# Reading a minibinder's interface with thioredoxin

The target is a bacterial thioredoxin: MFTEVNESNFTSEVINADSTVLVDFWAPWCGPCRMQTPILEALSKEVNGTVKIVKLNTDENNQTALQYGIRSIPTLIIFKNGKETERMIGVQSAEVLKSKLQ

The starting design is a 70-residue minibinder: NKEIINALASAVMEEEGEPDELVDEALREVGSREEFLRELERKREIYEPIYEEAHRAFSLAVELVRRKMQ

Predicted complex (target, then binder):
């Protein structure tokens, strides 16, 4: 189970993180979002702690989703040194994610 | 009601049945139709600025529930 980020901890968990952070913007009602989770679990084992993977529930954190211009889910955003470096719309394979995280 | 809303929204978004029939099924399962409607309206508001397809799905669900509740 991945860390859930919210309006109160987004800055500390994502922006001020010492490592690369992959943020999965999701919601419980979103079927493709639920498909993304096992892919992230497999990826997490492959990256062996070099990437921090977190999830943001848009039902409960809509202001942050709006701030980052989310227009559909799942959307995966990679942050490096607090800055967005990649944005991917829809379900992504572990292979694609690994290539973007390098 | 959250599980029922999640299932309804998922099915409408994925086009897994007729919306009218999906709403009928949901209404048979909920404990309070009024609370169900309020939660759907809240979801509609949440997604209006951040996910147009979801906003349309929640809006359709709201309209159908209102019609069935008179």
């Amino acid at each position: 189970m991945f860390t859930e980020v919210n309006e109160s901890n987004f800055t500390s968990e994502v922006i001020n993180a010492d490592s690369t952070v992959l943020v999965d913007f999701w919601a419980p009602w979103c079927g493709p979002c639920r498909m993304q989770t096992p892919i992230l679990e497999a990826l997490s084992k492959e990256v062996n702690g070099t990437v921090k993977i977190v999830k943001l529930n848009t039902d409960e954190n809509n202001q942050t989703a709006l701030q980052y211009g989310i227009r559909s889910i799942p959307t995966l955003i990679i942050f490096k040194n607090g800055k967005e470096t990649e944005r991917m719309i829809g379900v992504q394979s572990a292979e694609v994610l690994k290539s973007k995280l390098q | 009601n959250k599980e029922i809303i999640n299932a309804l929204a998922s099915a409408v978004m994925e086009e897994e049945g007729e919306p009218d029939e999906l709403v009928d099924e949901a209404l048979r399962e909920v404990g309070s139709r009024e609370e169900f409607l309020r939660e759907l309206e809240r979801k509609r508001e949440i997604y209006e600025p951040i996910y147009e397809e979801a906003h349309r799905a929640f809006s359709l669900a709201v309209e159908l529930v209102r019609r069935k509740m008179q």

The site centres on target Trp29, against which the binder sets Asn6, Ala9, Tyr47, Tyr51, Ala54 and Phe58. The binder's third helix meets target Thr58, Asp59 and Asn62, and the following loop reaches target Ala65, Leu66 and Arg71 through Ile73.

All structures and outcomes here are computed predictions, not measurements. Each mutant is made from the incumbent, the best design so far. Residues belong to the binder unless identified as the target's.

## Mutant 1: Glu35→Ala + Tyr51→Asp

Tyr51, in the loop, lies against target Trp29, Ser72 and Ile73; Glu35 has no steady contact. In predicted binding this mutant outperforms the start and becomes the incumbent. Asp51 still touches target Ser72 and hydrogen-bonds to the backbone of target Ile73. A carboxylate suits an exposed backbone amide, which may explain the gain, although Ala35 could contribute.

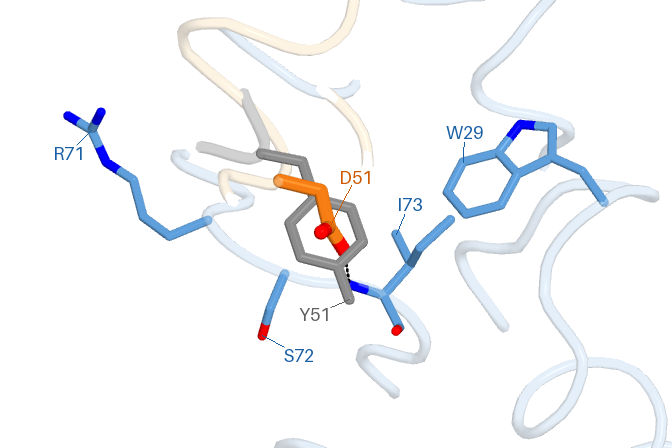
Tyr51→Asp beside target Trp29, Ser72 and Ile73, with the old side chain gray, the new one orange and target residues blue. The close-ups each come from a single predicted structure, whose polar contacts are dashed; a bond that most other predictions lack is treated as absent in the text.

## Mutant 2: Tyr47→His + Pro49→Lys + Glu63→Ser

Tyr47, in helix 3, rests on target Trp29 and hydrogen-bonds to target Thr58 and Asp59. Pro49 touches target Leu66; Glu63 has no steady partner. The combination is likely very detrimental to binding, and no reliable pose emerges. Histidine may be too short to reproduce tyrosine's bonds.

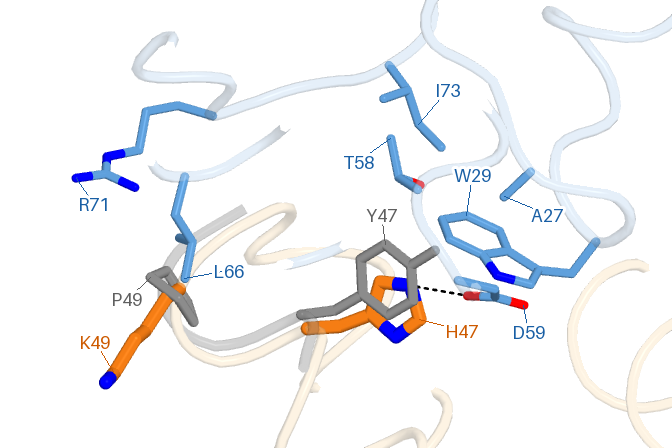
Tyr47→His + Pro49→Lys near target Trp29, Asp59 and Leu66.

## Mutant 3: Glu15→Gly + Arg33→Lys + Val65→Ala

These positions, in a loop, helix 3 and helix 4 respectively, make no steady target contact. The edits improve predicted binding and are carried forward. The new residues make no steady contact either, so direct interactions do not explain the gain.

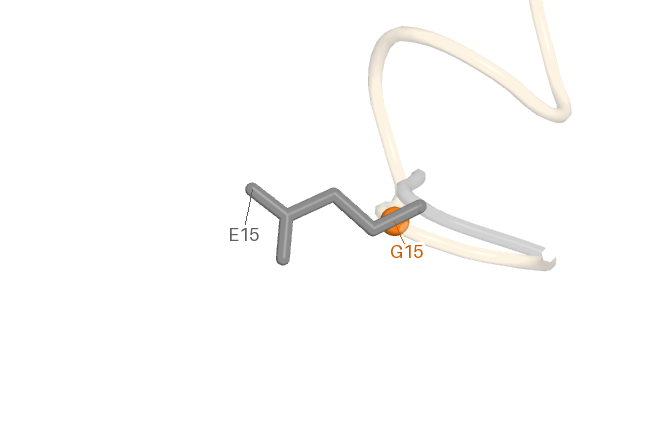
Glu15→Gly, with no target residue close enough to draw.

## Mutant 4: Asn6→Arg + Tyr47→Asn + Ala54→Phe

All three original residues touch target Trp29, each from a different helix. This mutant is predicted to be a far weaker binder than the incumbent, with no dependable placement. Plausibly, Asn47 removes a useful ring while Phe54 adds one where space is short.

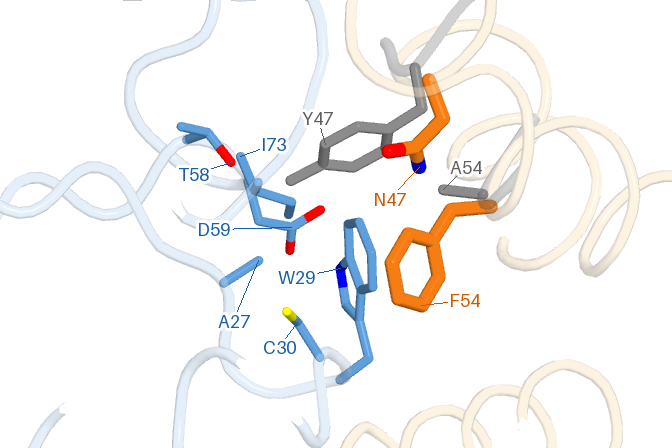
Tyr47→Asn + Ala54→Phe near target Trp29, Thr58 and Asp59.

## Mutant 5: Asn6→Arg + Met13→Leu + Glu52→Arg + Phe58→Glu

Asn6, Met13 and Phe58 help enclose target Trp29, while Glu52 grazes target Arg71. Modelled binding falls far below the incumbent's, and the pose is uncertain. Putting charges around the largely nonpolar indole is a likely cost.

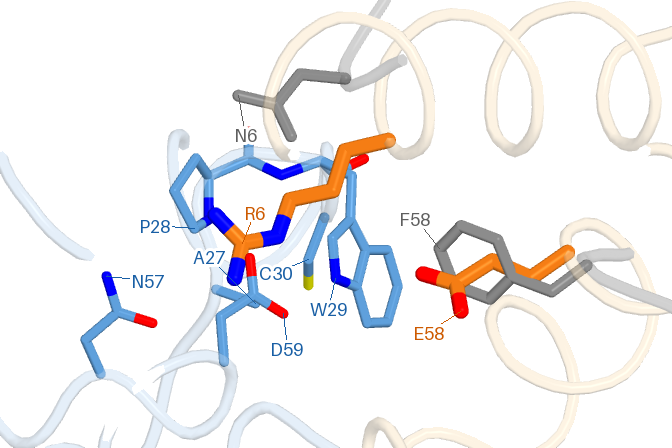
Asn6→Arg + Phe58→Glu, laid onto the earlier pose, near target Pro28 and Trp29.

## Mutant 6: Lys43→Arg + Asp51→Met + Ala54→Tyr

Lys43 forms a salt bridge with target Asp59, Asp51 bonds to target Ile73, and Ala54 abuts target Trp29. These edits are expected to harm binding severely. No convincing complex results, perhaps because methionine cannot replace the aspartate's bond and tyrosine crowds the indole.

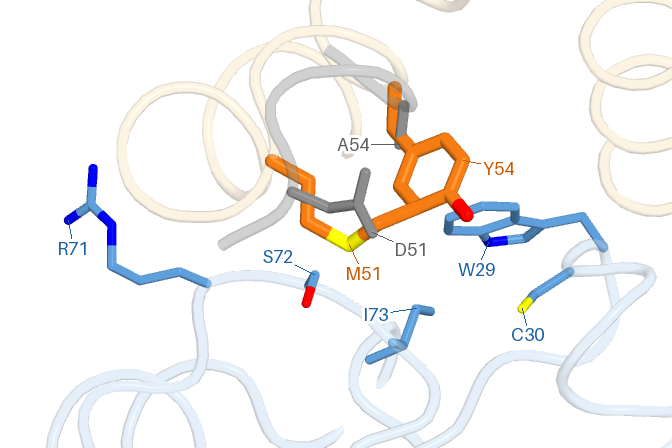
Asp51→Met + Ala54→Tyr near target Trp29, Ser72 and Ile73.

## Mutant 7: Asn6→Tyr + Met13→Ile

Both helix 1 residues touch target Trp29, and Asn6 also meets target Pro28. The pair greatly impairs predicted binding. Yet those contacts survive, and Tyr6 adds a hydrogen bond to target Asp59. Ile50 does lose target Ile70, but the contacts hardly explain so large a drop.

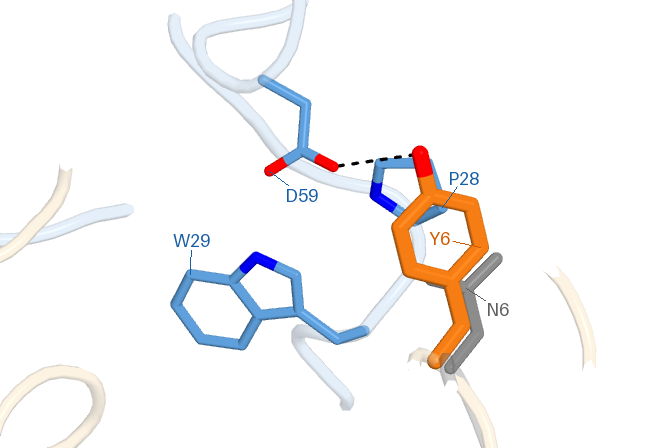
Asn6→Tyr beside target Pro28, Trp29 and Asp59.

## Mutant 8: Tyr47→Phe + Ile50→Tyr + Glu52→Tyr

Tyr47 bonds to target Thr58 and Asp59, and Glu52 brushes target Arg71. Ile50 nestles among target Asn62, Leu66 and Ile70, its backbone bonded to that of target Ser72. The mutant is computed to bind far more weakly, without a settled pose. Phe47 lacks the hydrogen-bonding hydroxyl, and Tyr50 may be too bulky.

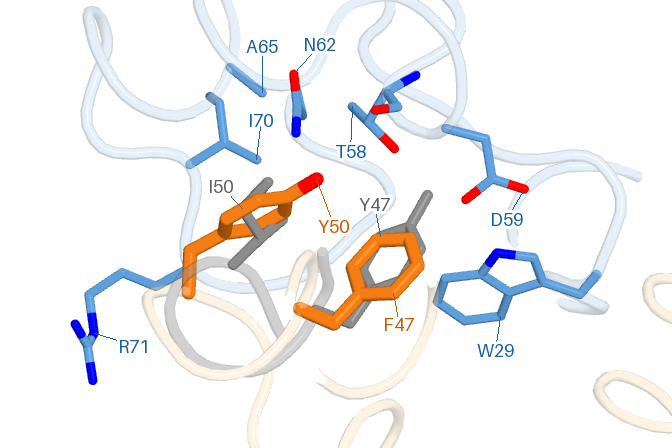
Ile50→Tyr + Tyr47→Phe near target Thr58, Asp59, Asn62 and Ile70.

## Mutant 9: Lys43→Arg + Ile46→Thr + Ile50→Leu

Lys43 pairs with target Asp59, and both isoleucines touch target Asn62. This mutant underperforms the incumbent in predicted binding. Arg43 keeps the salt bridge, Thr46 keeps its contact, and Leu50 adds target Ala65. However, position 43 loses its packing and Asn6 slips off target Trp29, which may outweigh that addition.

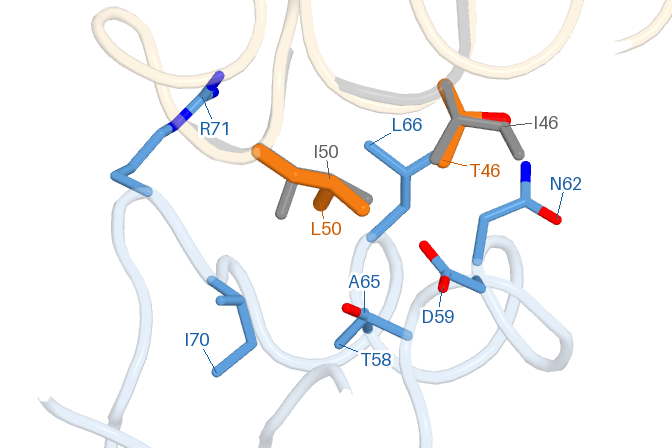
Ile50→Leu + Ile46→Thr near target Asn62, Ala65 and Leu66.

## Mutant 10: Lys2→Ser + Arg42→Lys

Lys2 forms a salt bridge with target Glu60, while Arg42 just reaches target Asp59. The pair is likely neutral for binding, and the incumbent stays. Neither replacement holds a steady contact, suggesting that this salt bridge is dispensable.

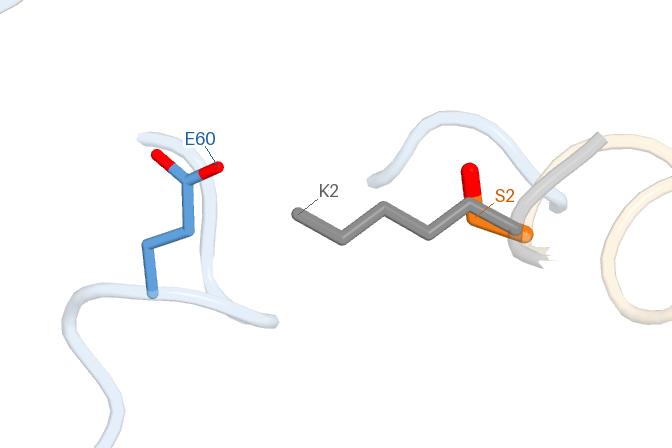
Lys2→Ser beside target Glu60.

## Mutant 11: Ser10→Gly + Lys43→Arg + Tyr47→His

Ser10 hydrogen-bonds to target Arg34; Lys43 and Tyr47 converge on target Asp59. The edits sharply impair modelled binding and leave the placement unresolved. Losing Tyr47 is again a suspect, though glycine could also loosen helix 1.

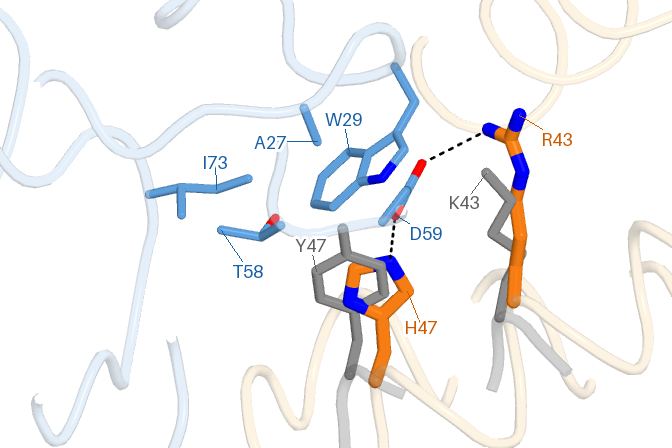
Tyr47→His + Lys43→Arg near target Trp29, Thr58 and Asp59.

## Mutant 12: Glu14→Met + Arg42→His + Pro49→Asn + Ile50→Tyr

Glu14 and Arg42 only skim the target. Pro49 and Ile50 cover target Leu66, and their backbones bond to target Arg71 and Ser72 respectively. This is predicted to be a much weaker binder, with no trustworthy pose. Removing proline and inserting a large ring may distort the loop.

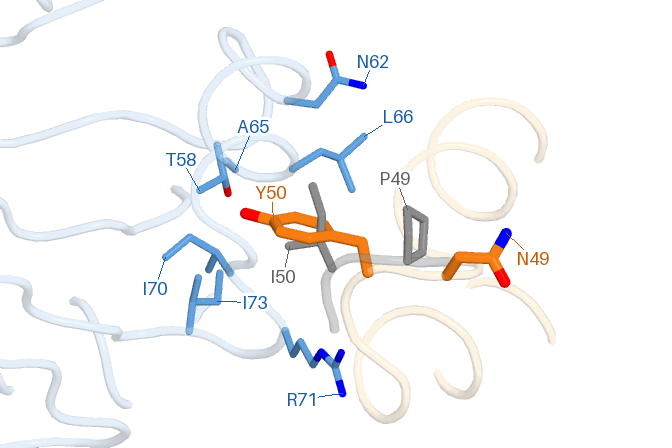
Ile50→Tyr + Pro49→Asn near target Leu66, Ile70 and Arg71.

## Mutant 13: Lys2→Asn + Ser10→Asn + Ile46→Ser

The original residues contact target Glu60, Arg34 and Asn62 respectively. Computed binding falls short of the incumbent's. Asn2 drops the salt bridge, Asn10 switches to the backbone of target Trp29, and Ser46 hydrogen-bonds to target Asn62. The new bonds may not repay the loss of isoleucine's nonpolar bulk.

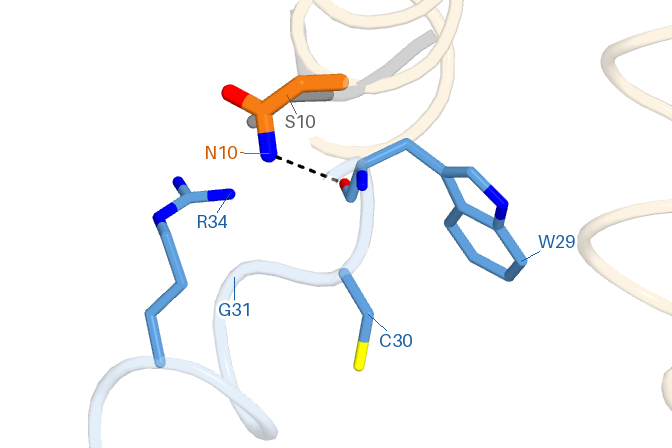
Ser10→Asn near target Trp29 and Arg34.

## Mutant 14: Tyr47→Asp + Ile50→Arg

Tyr47 spans target Trp29, Thr58 and Asp59, while Ile50 meets target Leu66 and Ile70. The pair is likely very damaging to binding and gives no reliable pose. I suspect that Asp47 repels target Asp59 and that Arg50 fits poorly against nonpolar side chains.

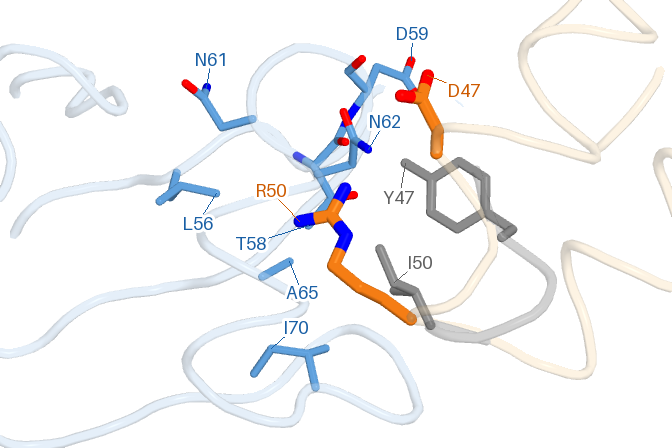
Ile50→Arg + Tyr47→Asp, laid onto the earlier pose, near target Asp59, Asn62 and Ile70.

## Mutant 15: Glu45→Arg + Pro49→Lys + Ile50→Leu + Ala61→Met

Pro49 and Ile50 share target Leu66; Glu45 and Ala61 lack steady contacts. The set improves predicted binding and gives a new incumbent. Leu50 keeps isoleucine's contacts and adds target Ala65. Lys49 retains target Leu66 but loses the bond to target Arg71, while Arg45 and Met61 find no steady partner. Fuller packing may help, but Lys49 and Leu50 each appear in an earlier losing mutant, so context probably matters.

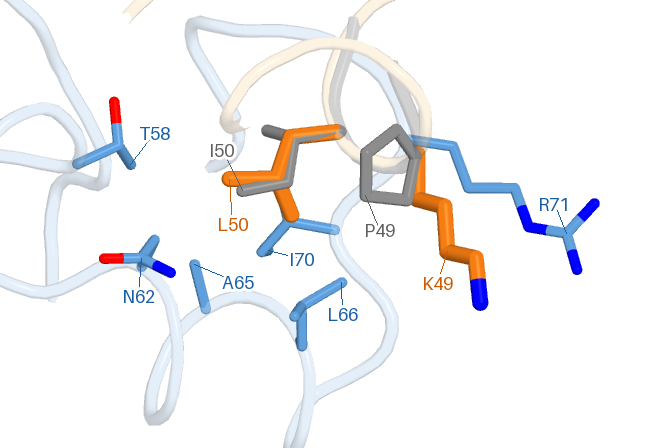
Ile50→Leu + Pro49→Lys near target Ala65, Leu66 and Arg71.

## Mutant 16: Ile46→Leu + Asp51→Ala

Ile46 now touches target Asp59 and Asn62, and Asp51 still bonds to target Ile73. The mutant is expected to bind far more weakly and cannot be placed with confidence. Alanine's missing carboxylate is a plausible cause, though leucine's different branching could also matter.

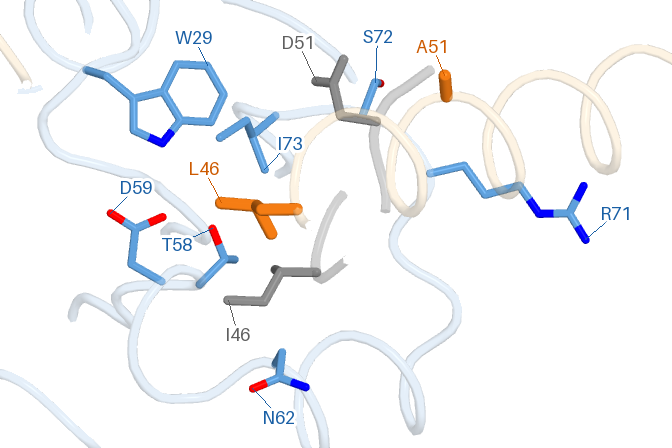
Ile46→Leu + Asp51→Ala, laid onto the earlier pose, near target Asn62, Ser72 and Ile73.

## Mutant 17: Lys33→Arg + Lys49→Pro + Asp51→Tyr + Ala65→Val

Each edit restores a starting residue. Only Lys49, on target Leu66, and Asp51, on target Ser72 and Ile73, make steady contacts. Predicted binding trails the incumbent's by a wide margin. Tyr51 touches more target residues and bonds to target Thr58, but forfeits the bond to target Ile73. Pro49 scarcely reaches target Leu66, and helix 1 loses several contacts, suggesting that accommodating the ring may shift the binder.

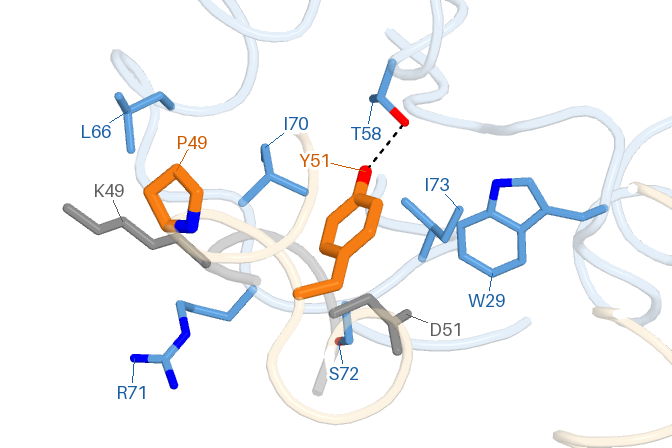
Asp51→Tyr + Lys49→Pro near target Trp29, Thr58, Leu66 and Ile73.

## Mutant 18: Tyr47→His + Lys49→Tyr + Asp51→Thr + Ala54→Leu

Tyr47 and Ala54 flank target Trp29, Lys49 meets target Leu66, and Asp51 bonds to target Ile73. Together the edits are likely highly detrimental to binding. No clear pose emerges, possibly because both hydrogen-bonding anchors change at once.

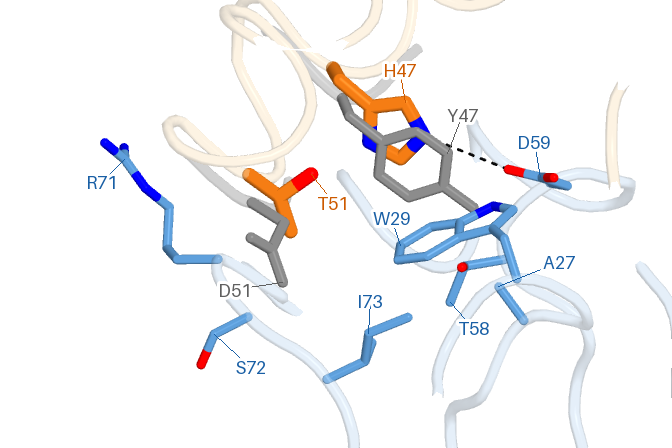
Tyr47→His + Asp51→Thr near target Trp29, Asp59 and Ile73.

## What the target wants

The best design is mutant 15, which also carries the edits of mutants 1 and 3. Its modelled interface is confident, and its predicted binding is far better than the start's.

Final sequence: NKEIINALASAVMEGEGEPDELVDEALREVGSKEAFLRELERKRRIYEKLDEEAHRAFSLMVELARRKMQ

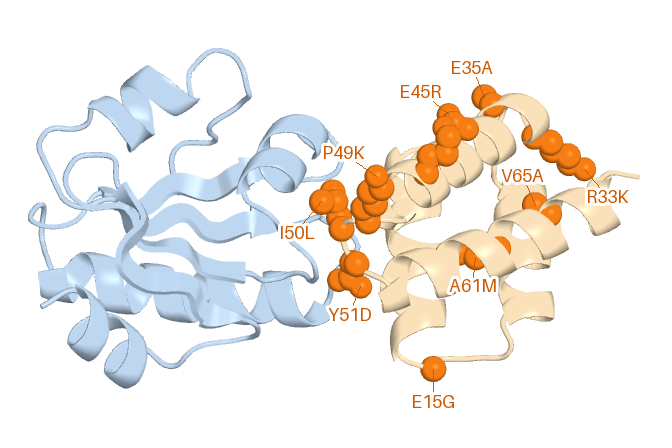
The final complex, with the target pale blue, the binder pale orange and side chains that differ from the start as orange spheres.

Because edits always come in groups, preferences at single positions are inferences. The predictions favor tyrosine at 47, with its ring on target Trp29 and hydrogen bonds to target Thr58 and Asp59, and aspartate at 51, bonded to the backbone of target Ile73. Between them, they favor leucine or isoleucine at 50 against target Leu66 and Ile70.

They also favor keeping Asn6, Ala9, Met13, Ala54 and Phe58 around target Trp29, Ile46 against target Asn62, and Lys43 paired with target Asp59. Position 49 accepts proline or lysine. The final model has salt bridges from Glu14 to target Arg34 and from Lys2 and Arg42 to target Glu60, though Lys2 appears expendable.

The predictions argue against replacing Tyr47 or Asp51, enlarging Ala54, putting tyrosine or arginine at 50, or adding charges at 6 and 58 beside target Trp29. Extra contacts alone do not ensure better predicted binding.